# Mutational analysis of an antibody Fv designed against a DUF3224 domain-containing protein

The target was a bacterial DUF3224 domain-containing protein.

Target sequence: MIATGTFEVDLTPQEDEAAPAGRMVINKTYQGGLAGKGLGQMISKRTDNGVAVYFAIEEFEGTLKGRAGTFSLLHNGNMSAETQSLNISVLEGSASGDLAGLKGAMRIIQQDGKHSYELDFEL

Starting Fv, numbered sequentially along each chain: VH: QITLKESGPTLVKPTQTLTLTCTFSGFSLGTFDNEDSWIRQPPGKALEWLASIDFRRKNGNNPSLKSRLTVTKDTSKNQVVLTMTNMDPVDTATYYCARLGIEPEQLQLKYVWGQGTLVTVSS VL: DIQMTQSPSSLSTSVGDRVTITCRASQGNTLQFAWYQQKPGKAPKLLIYAASRLQSGVASRFSGSGSGTDFTFTISSLQPEDVATYFCQQNLRFIMTFGQGTKLEIK

Backbone model:
């Protein structure tokens, strides 16, 4: 099953002198097949020459195609000179409410500065 | 879109200290591992990097100007501040701030510049 | 210290011609390499980032290529509005380096 839509995102840096990597809070608002809020925590690192990685756990609350519930998304993004990869997946076992048992993966659609997603999921 | 704006005096006298502020504002996708820079351009001359500071307040200064430059960051105000001591007429230039960061879900470097502010040093 | 050698320093050519500008860095980094256009009295305009990626809203006649320490900027067919100074820029954390610029004119 496929859910599509758009999102708005804001990253808020967290000041933490002891942390070895960058830390941010993610705030998202989803519209479309997902309707609701995402709240996440992000860690990241960029090398001096611009190779980068980020990881995040994002907590969604709202509806998926009208079904109410919550679930977690795991992000792993990598950027190097040769490759870029982004994996966003539903953490199995994280879903609640009418979304219990949710599995899936999310793809980001890059188009004209729009922030669009495609969630391929199973219930 | 994130917007950068330089602010501060447009006229200073020789020997005075220049303080410029870069303010970040506007709705945007956030970027992570940001590095903020001050750059100047004397009239008719090449761009000259002055100083940079990252999200953890680690910094680097142009070695030829190192003793004159201080860069600081206030994340609560979304500001980066340049202080340059002992101004001289040769320091007359347009001063820019700029941000380099990475958009997480798009995995792209993002460069954003301010519009610049002309600072004239004369008696 | 990172050194940037940009060539040529100036170029005069005709509308419709192919323009090529090169930069050589003493320490190369494709990911944080960019090309800018600057017209008199204006702020620099980003054209190319990550060595080869076209900035949104920039005409497709502009392109960039290169890896390691050698980078090339190309205008496939010069237009009258392309009269400007062009320069390369590399960022290595806490060190930002600019080429000296190439002044492009039309004959």
């Amino acid at each position: 099953m496929i859910a599509t839509g758009t999102f708005e995102v804001d990253l808020t840096p967290q000041e933490d002198e002891a942390a070895p990597a960058g830390r941010m809070v993610i705030n998202k608002t989803y519209q479309g097949g997902l309707a609701g809020k995402g709240l996440g925590q992000m860690i990241s690192k960029r090398t001096d020459n611009g190779v980068a990685v980020y990881f995040a756990i994002e907590e969604f609350e709202g509806t998926l195609k009208g079904r109410a519930g919550t679930f977690s998304l795991l992000h792993n993004g990598n950027m190097s000179a040769e490759t870029q990869s982004l994996n966003i997946s539903v953490l199995e076992g994280s879903a609640s409410g009418d979304l219990a048992g949710l599995k899936g993966a999310m793809r980001i659609i890059q188009q004209d500065g729009k922030h669009s997603y495609e969630l391929d999921f199973e219930l | 879109q994130i917007t950068l704006k330089e602010s501060g005096p447009t006229l200073v006298k020789p020997t005075q200290t220049l303080t410029l502020t870069c303010t970040f504002s506007g709705f945007s996708l956030g970027t992570f591992d940001n590095e903020d820079s001050w750059i100047r351009q004397p009239p008719g001359k090449a761009l000259e990097w002055l100083a940079s500071i990252d999200f953890r307040r680690k910094n680097g200064n142009n070695p030829s100007l190192k003793s004159r430059l201080t860069v600081t960051k206030d994340t609560s105000k979304n500001q980066v501040v340049l202080t340059m001591t002992n101004m001289d007429p040769v320091d007359t230039a347009t001063y820019y701030c700029a941000r380099l960061g990475i958009e997480p879900e798009q995995l792209q470097l993002k460069y954003v510049w301010g519009q610049g502010t002309l600072v004239t040093v004369s008696s | 210290d990172i050194q940037m050698t940009q060539s040529p320093s100036s170029l005069s050519t005709s509308v419709g011609d192919r323009v090529t500008i090169t930069c050589r860095a003493s320490q190369g980094n494709t990911l944080q390499f960019a090309w800018y256009q600057q017209k008199p009295g204006k702020a620099p305009k980003l054209l190319i980032y990550a060595a080869s990626r076209l900035q949104s809203g920039v005409a497709s006649r502009f392109s960039g290529s290169g890896s390691g320490t050698d980078f090339t900027f190309t205008i496939s067919s010069l237009q009258p509005e392309d009269v400007a100074t062009y320069f390369c820029q590399q960022n290595l954390r806490f060190i930002m380096t600019f080429g000296q610029g190439t002044k492009l004119e039309i004959k």

All structures and binding outcomes described here were computational predictions, not measurements.

Trial 1. Tryptophan in place of VH Ser28, in CDR-H1, was predicted to be strongly deleterious. Serine had only grazed target Val9, and with tryptophan the Fv could not be placed reliably on the target. The large indole may have been hard to accommodate, although the sparse original contact did not explain so large an effect. The starting design remained the incumbent.

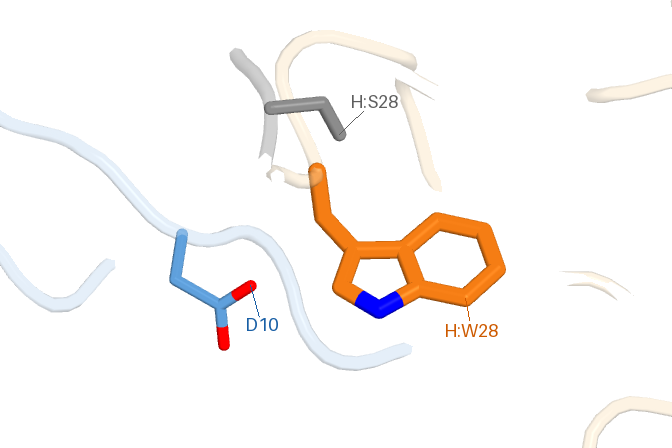
Tryptophan (orange) in place of VH Ser28 (gray), with the variant laid onto the earlier pose and target Asp10 in blue. Dashes in these pictures mark polar contacts in a single prediction; the description keeps to bonds found in a majority of the models.

Trial 2. With tyrosine in place of VL Leu31, in CDR-L1, the modelled interaction got weaker. Leucine had rested against target Gly50, Val51, Ser80 and Ala81. Tyrosine kept Ser80 and Ala81 and reached Met79, but left Gly50 and Val51, suggesting that the branched aliphatic side chain better bridged these stretches of the target.

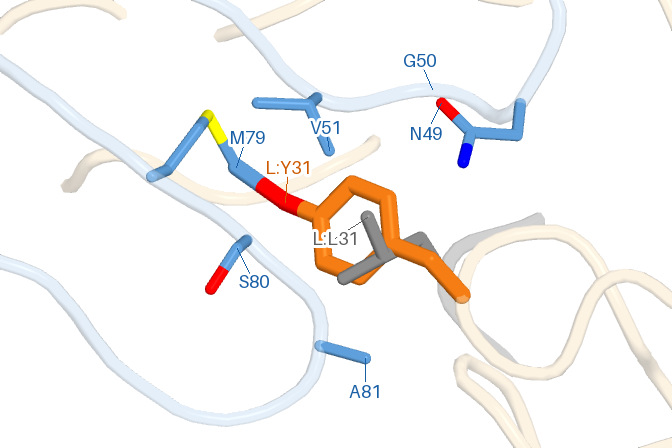
Tyrosine in place of VL Leu31, with target Gly50, Val51, Met79, Ser80 and Ala81.

Trial 3. Glycine in place of VH Asp33, in CDR-H1, was predicted to diminish binding sharply. Aspartate had lain along target Ser44, Lys45 and Arg46, hydrogen-bonding to Ser44 and Arg46, whereas the variant had no dependable binding mode. In this background, the loop may have needed those side-chain contacts or tolerated glycine's flexibility poorly.

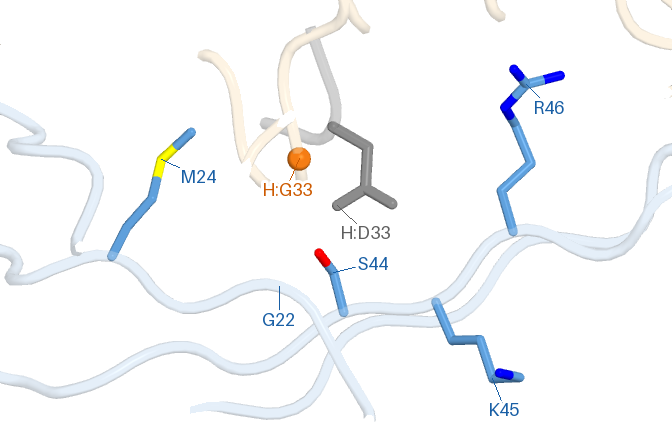
Glycine in place of VH Asp33, with target Ser44, Lys45 and Arg46.

Trial 4. Valine in place of VL Arg93, in CDR-L3, was expected to reduce affinity greatly. Arginine had formed a salt bridge and a main-chain hydrogen bond with target Asp48, and had bonded to the backbone of target Arg46 despite their like charges. The valine complex was too uncertain to interpret, but a short, apolar side chain presumably could not serve this polar site.

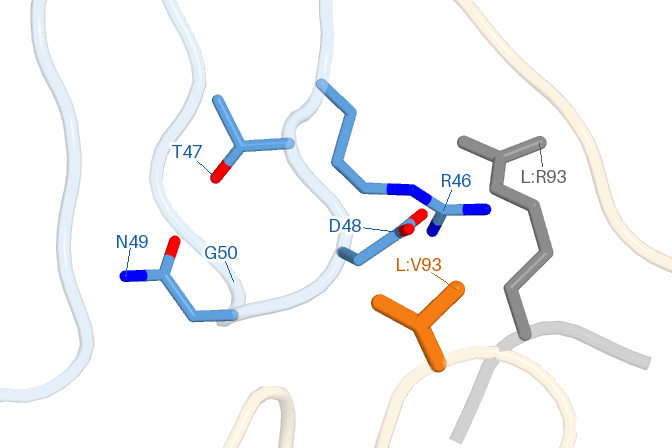
Valine in place of VL Arg93, with target Arg46 through Gly50.

Trial 5. Glutamate in place of VH Ile102, in CDR-H3, underperformed by a wide margin in silico. Isoleucine had packed against target Arg46 and Met79, and no trustworthy arrangement emerged for the variant. Although a carboxylate could in principle pair with Arg46, the site appeared to favor hydrophobic contact with the methionine and the arginine's aliphatic stem.

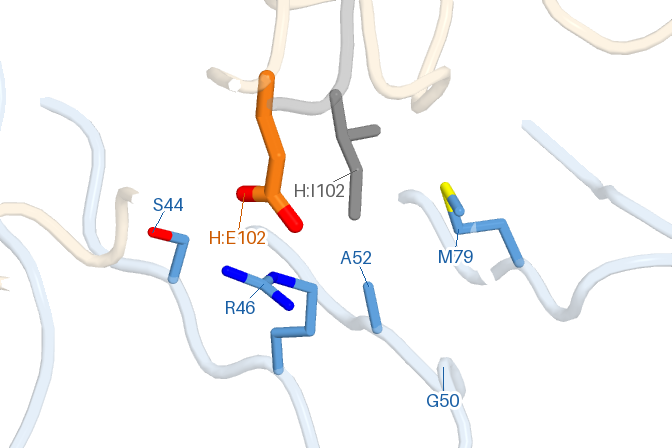
Glutamate in place of VH Ile102, with target Arg46, Ala52 and Met79.

Trial 6. Proline in place of VH Asp33 was predicted to be highly deleterious. Aspartate had engaged target Arg46 through its main chain in addition to bonding with Ser44, while the variant's orientation on the target was unresolved. Proline lacks an amide hydrogen and restricts backbone geometry, either of which could have disturbed this part of CDR-H1.

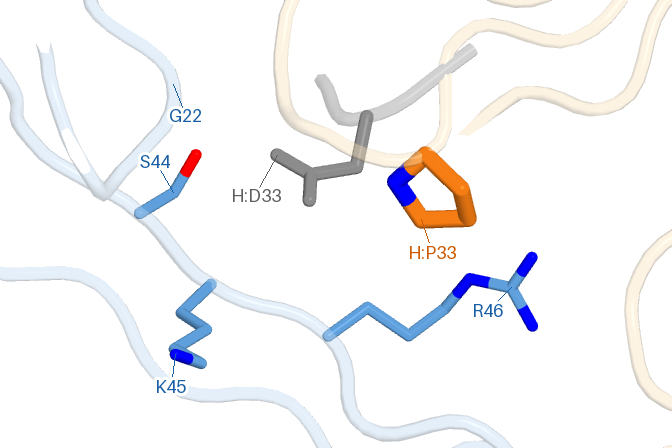
Proline in place of VH Asp33, with target Gly22, Ser44, Lys45 and Arg46.

Trial 7. Tyrosine in place of VH Thr31, in CDR-H1, was predicted to diminish binding. Both residues made only glancing contact with target Leu11 and Met24. The aromatic ring thus added no appreciable packing, and the contacts did not explain the decline.

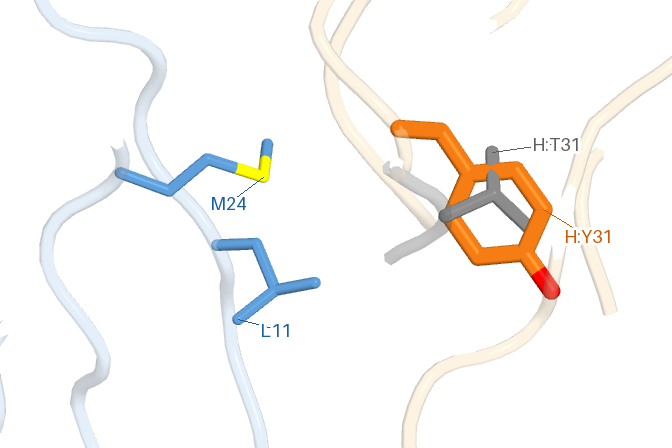
Tyrosine in place of VH Thr31, with target Leu11 and Met24.

Trial 8. Lysine in place of VL Arg93 underperformed the incumbent in silico. Lysine preserved the hydrogen bonds to the backbone of target Arg46 and Asp48 and packed along Arg46 to Asp48, but lost the salt bridge. CDR-L1 gained contacts with target Ala81 and Glu82, while VH Phe32 left target Tyr54 and VH Ile102 left target Met79. Positive charge alone seemed insufficient, pointing to a role for arginine's reach or shape.

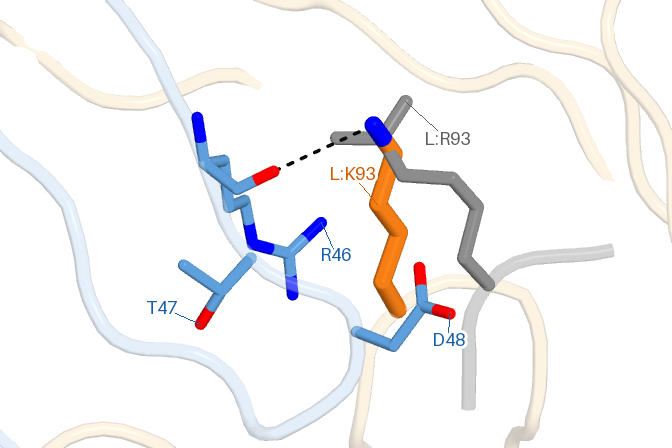
Lysine in place of VL Arg93, with target Arg46, Thr47 and Asp48.

Trial 9. With glutamate in place of VH Pro104, in CDR-H3, the modelled interaction got much weaker. Proline had nestled against target Leu11, Met42 and Tyr54. Glutamate instead lay against target Gln110 and hydrogen-bonded to the backbone of Gly113, and VH Asp33, Arg56 and Ile102 each lost contacts. The hydrophobic patch probably disfavored a charge, and the loss of proline's rigidity may have spread the disturbance.

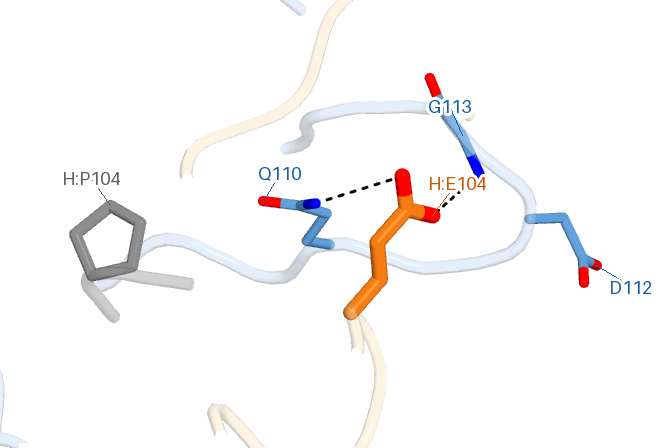
Glutamate in place of VH Pro104, with the old binder laid onto the new pose beside target Gln110, Asp112 and Gly113.

Trial 10. Methionine in place of VH Leu107, in CDR-H3, was predicted to boost binding. It retained packing with target Tyr54, Gly77 and Asn78 and the main-chain hydrogen bond to Gln84, while exchanging Ser85 and Leu86 for Met79. Elsewhere, VH Glu105 reached target His115 and VL Leu31 left target Ala81. The flexible, unbranched side chain may have fitted this surface more closely while remaining hydrophobic. This variant became the incumbent.

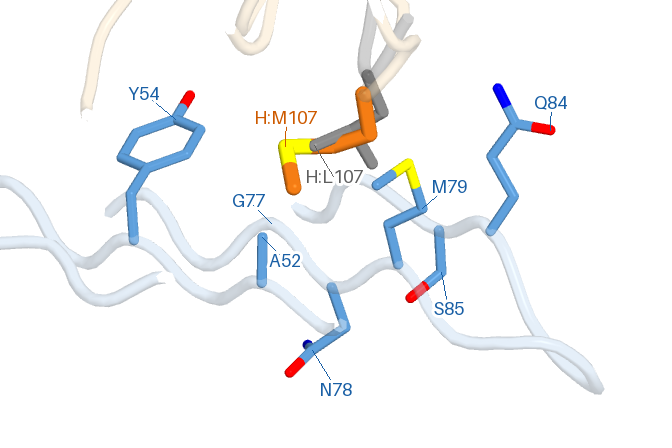
Methionine in place of VH Leu107, with target Tyr54, Gly77, Asn78, Met79 and Gln84.

Trial 11. Isoleucine in place of VH Glu35, in CDR-H1, was predicted to be neutral. The salt bridge to target Arg46 gave way to marginal contact, while the backbone of VH Leu100 gained a hydrogen bond to that arginine. Either the ion pair contributed little or the new bond compensated for it. The mutation was not retained.

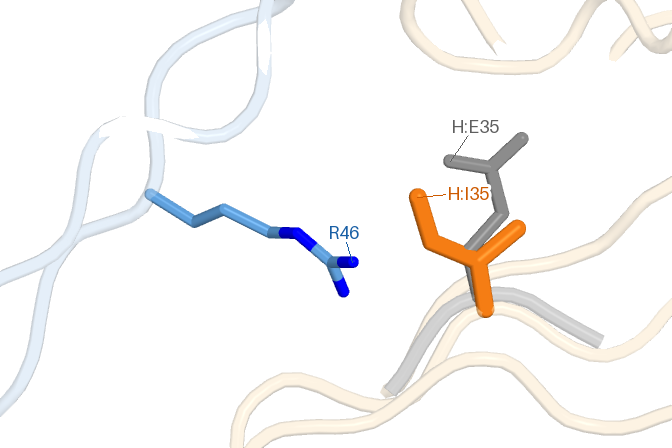
Isoleucine in place of VH Glu35, with target Arg46.

Trial 12. Arginine in place of VH Leu29, in CDR-H1, was expected to enhance affinity. In the incumbent, leucine had packed against target His115; arginine kept that packing and added a hydrogen bond. Among other shifts, VH Leu100 packed against target Arg46, VL Leu31 regained target Ala81, and VL Gln32 lost its bond to target Asp48. A long side chain with a polar tip plausibly suited the imidazole better. The mutation joined VH Met107 in the new incumbent.

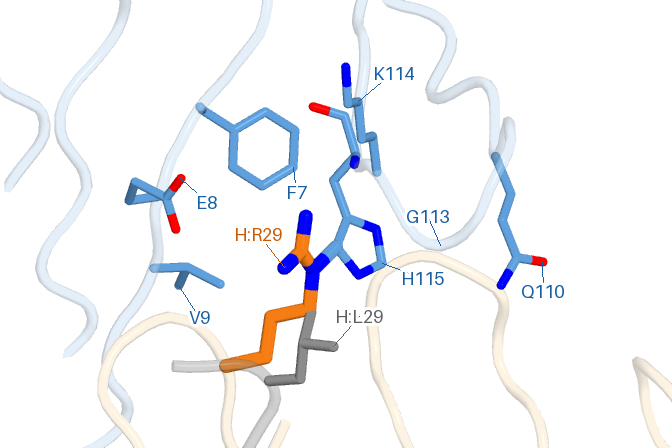
Arginine in place of VH Leu29, with target Phe7, Val9, Lys114 and His115.

Trial 13. Serine in place of VH Gly30, in CDR-H1, was predicted to be deleterious. Glycine had just brushed target Leu11, and serine touched Val9, Leu11 and His115 only lightly. VH Arg29 gained contacts with target Asp10 and Leu11, but VH Pro104 lost its packing against target Leu11 and Met42, and VH Leu100 its packing against target Arg46. These indirect losses may have outweighed the gains.

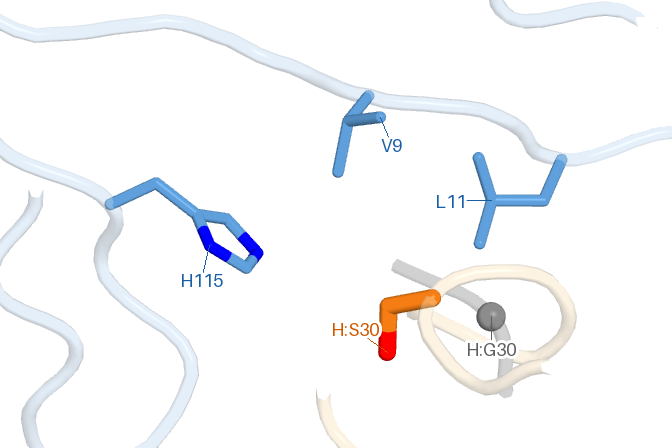
Serine in place of VH Gly30, with target Val9, Leu11 and His115.

Trial 14. Glycine in place of VH Asp33, now alongside VH Arg29 and Met107, left predicted binding about the same. Of aspartate's contacts, only the main-chain hydrogen bond to target Arg46 survived, while VH Phe32 gained packing against target Ala52 and Val53. The contrast with trial 3 suggested that the retained mutations had made the aspartate dispensable, although their separate roles could not be distinguished. The incumbent was unchanged.

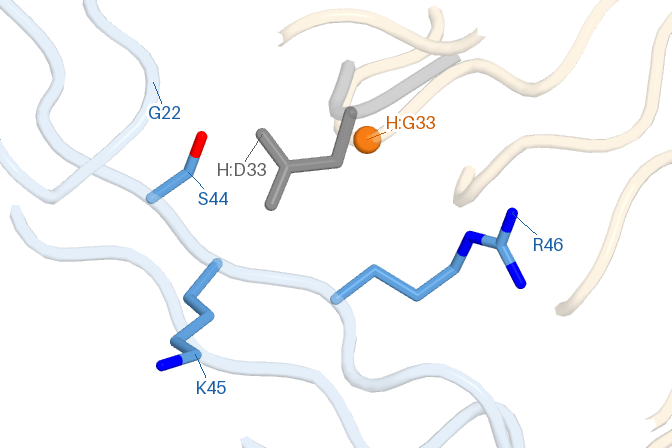
Glycine in place of VH Asp33, with target Gly22, Ser44, Lys45 and Arg46.

Trial 15. Threonine in place of VH Asp33 roughly matched the incumbent in silico. It gave up aspartate's side-chain hydrogen bonds, but lay along target Ser44, Lys45 and Arg46 and kept the main-chain bond to Arg46. In this background, backbone contact appeared to matter more than the carboxylate. Aspartate was kept.

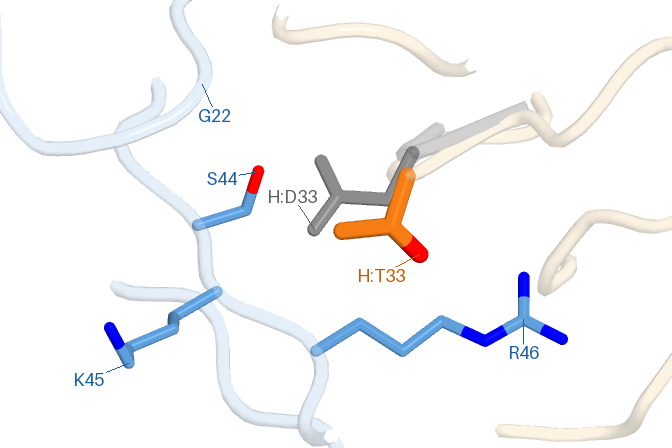
Threonine in place of VH Asp33, with target Gly22, Ser44, Lys45 and Arg46.

Trial 16. Phenylalanine in place of VH Arg56, in CDR-H2, was predicted to be neutral. Arginine had hydrogen-bonded to the backbone of target Ala19 and Pro20 and leaned on Pro20, whereas phenylalanine rested against Ala21. Apolar contact may have offset the lost bonds at this target loop. The mutation was not carried forward.

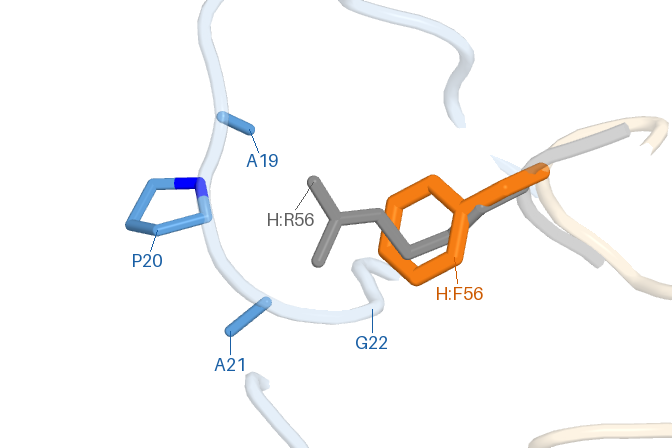
Phenylalanine in place of VH Arg56, with target Ala19 through Gly22.

The best design combined methionine in place of VH Leu107 with arginine in place of VH Leu29, and it far outperformed the starting Fv in silico.

Final Fv: VH: QITLKESGPTLVKPTQTLTLTCTFSGFSRGTFDNEDSWIRQPPGKALEWLASIDFRRKNGNNPSLKSRLTVTKDTSKNQVVLTMTNMDPVDTATYYCARLGIEPEQMQLKYVWGQGTLVTVSS VL: DIQMTQSPSSLSTSVGDRVTITCRASQGNTLQFAWYQQKPGKAPKLLIYAASRLQSGVASRFSGSGSGTDFTFTISSLQPEDVATYFCQQNLRFIMTFGQGTKLEIK

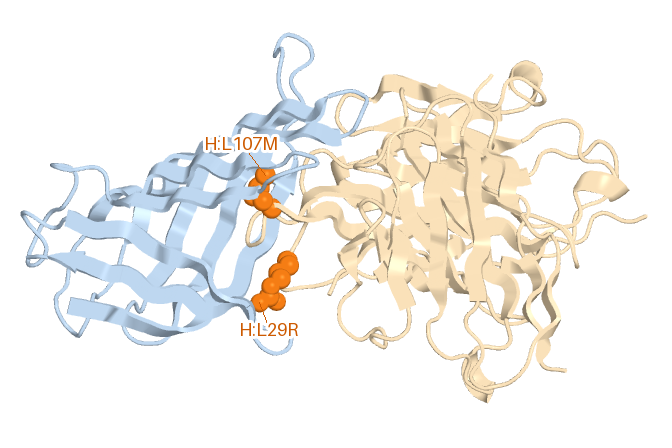
The final complex, with the target in pale blue, the Fv in pale orange, and the side chains of VH Arg29 and Met107 as orange spheres.

Overall, the predictions favored apolar side chains at the main CDR-H3 packing sites: VH Ile102 against target Arg46 and Met79, VH Pro104 against target Leu11, Met42 and Tyr54, and a flexible methionine at VH position 107 against target Tyr54, Gly77 and Asn78. Around this core, they favored arginine at VH position 29 to pack and hydrogen-bond with target His115, and leucine at VL position 31 to span target Gly50, Val51, Ser80 and Ala81. Arginine was also preferred at VL position 93 beside target Asp48, although its salt bridge was absent from the final model.

VH positions 35 and 56 each tolerated the hydrophobic replacement tried. VH position 33 accepted glycine or threonine in the improved background, where its main-chain bond to target Arg46 persisted. The predictions argued against glutamate at VH positions 102 and 104, bulky aromatics at VH positions 28 and 31 or VL position 31, valine or lysine at VL position 93, serine at VH position 30, and, in the starting background, glycine or proline at VH position 33.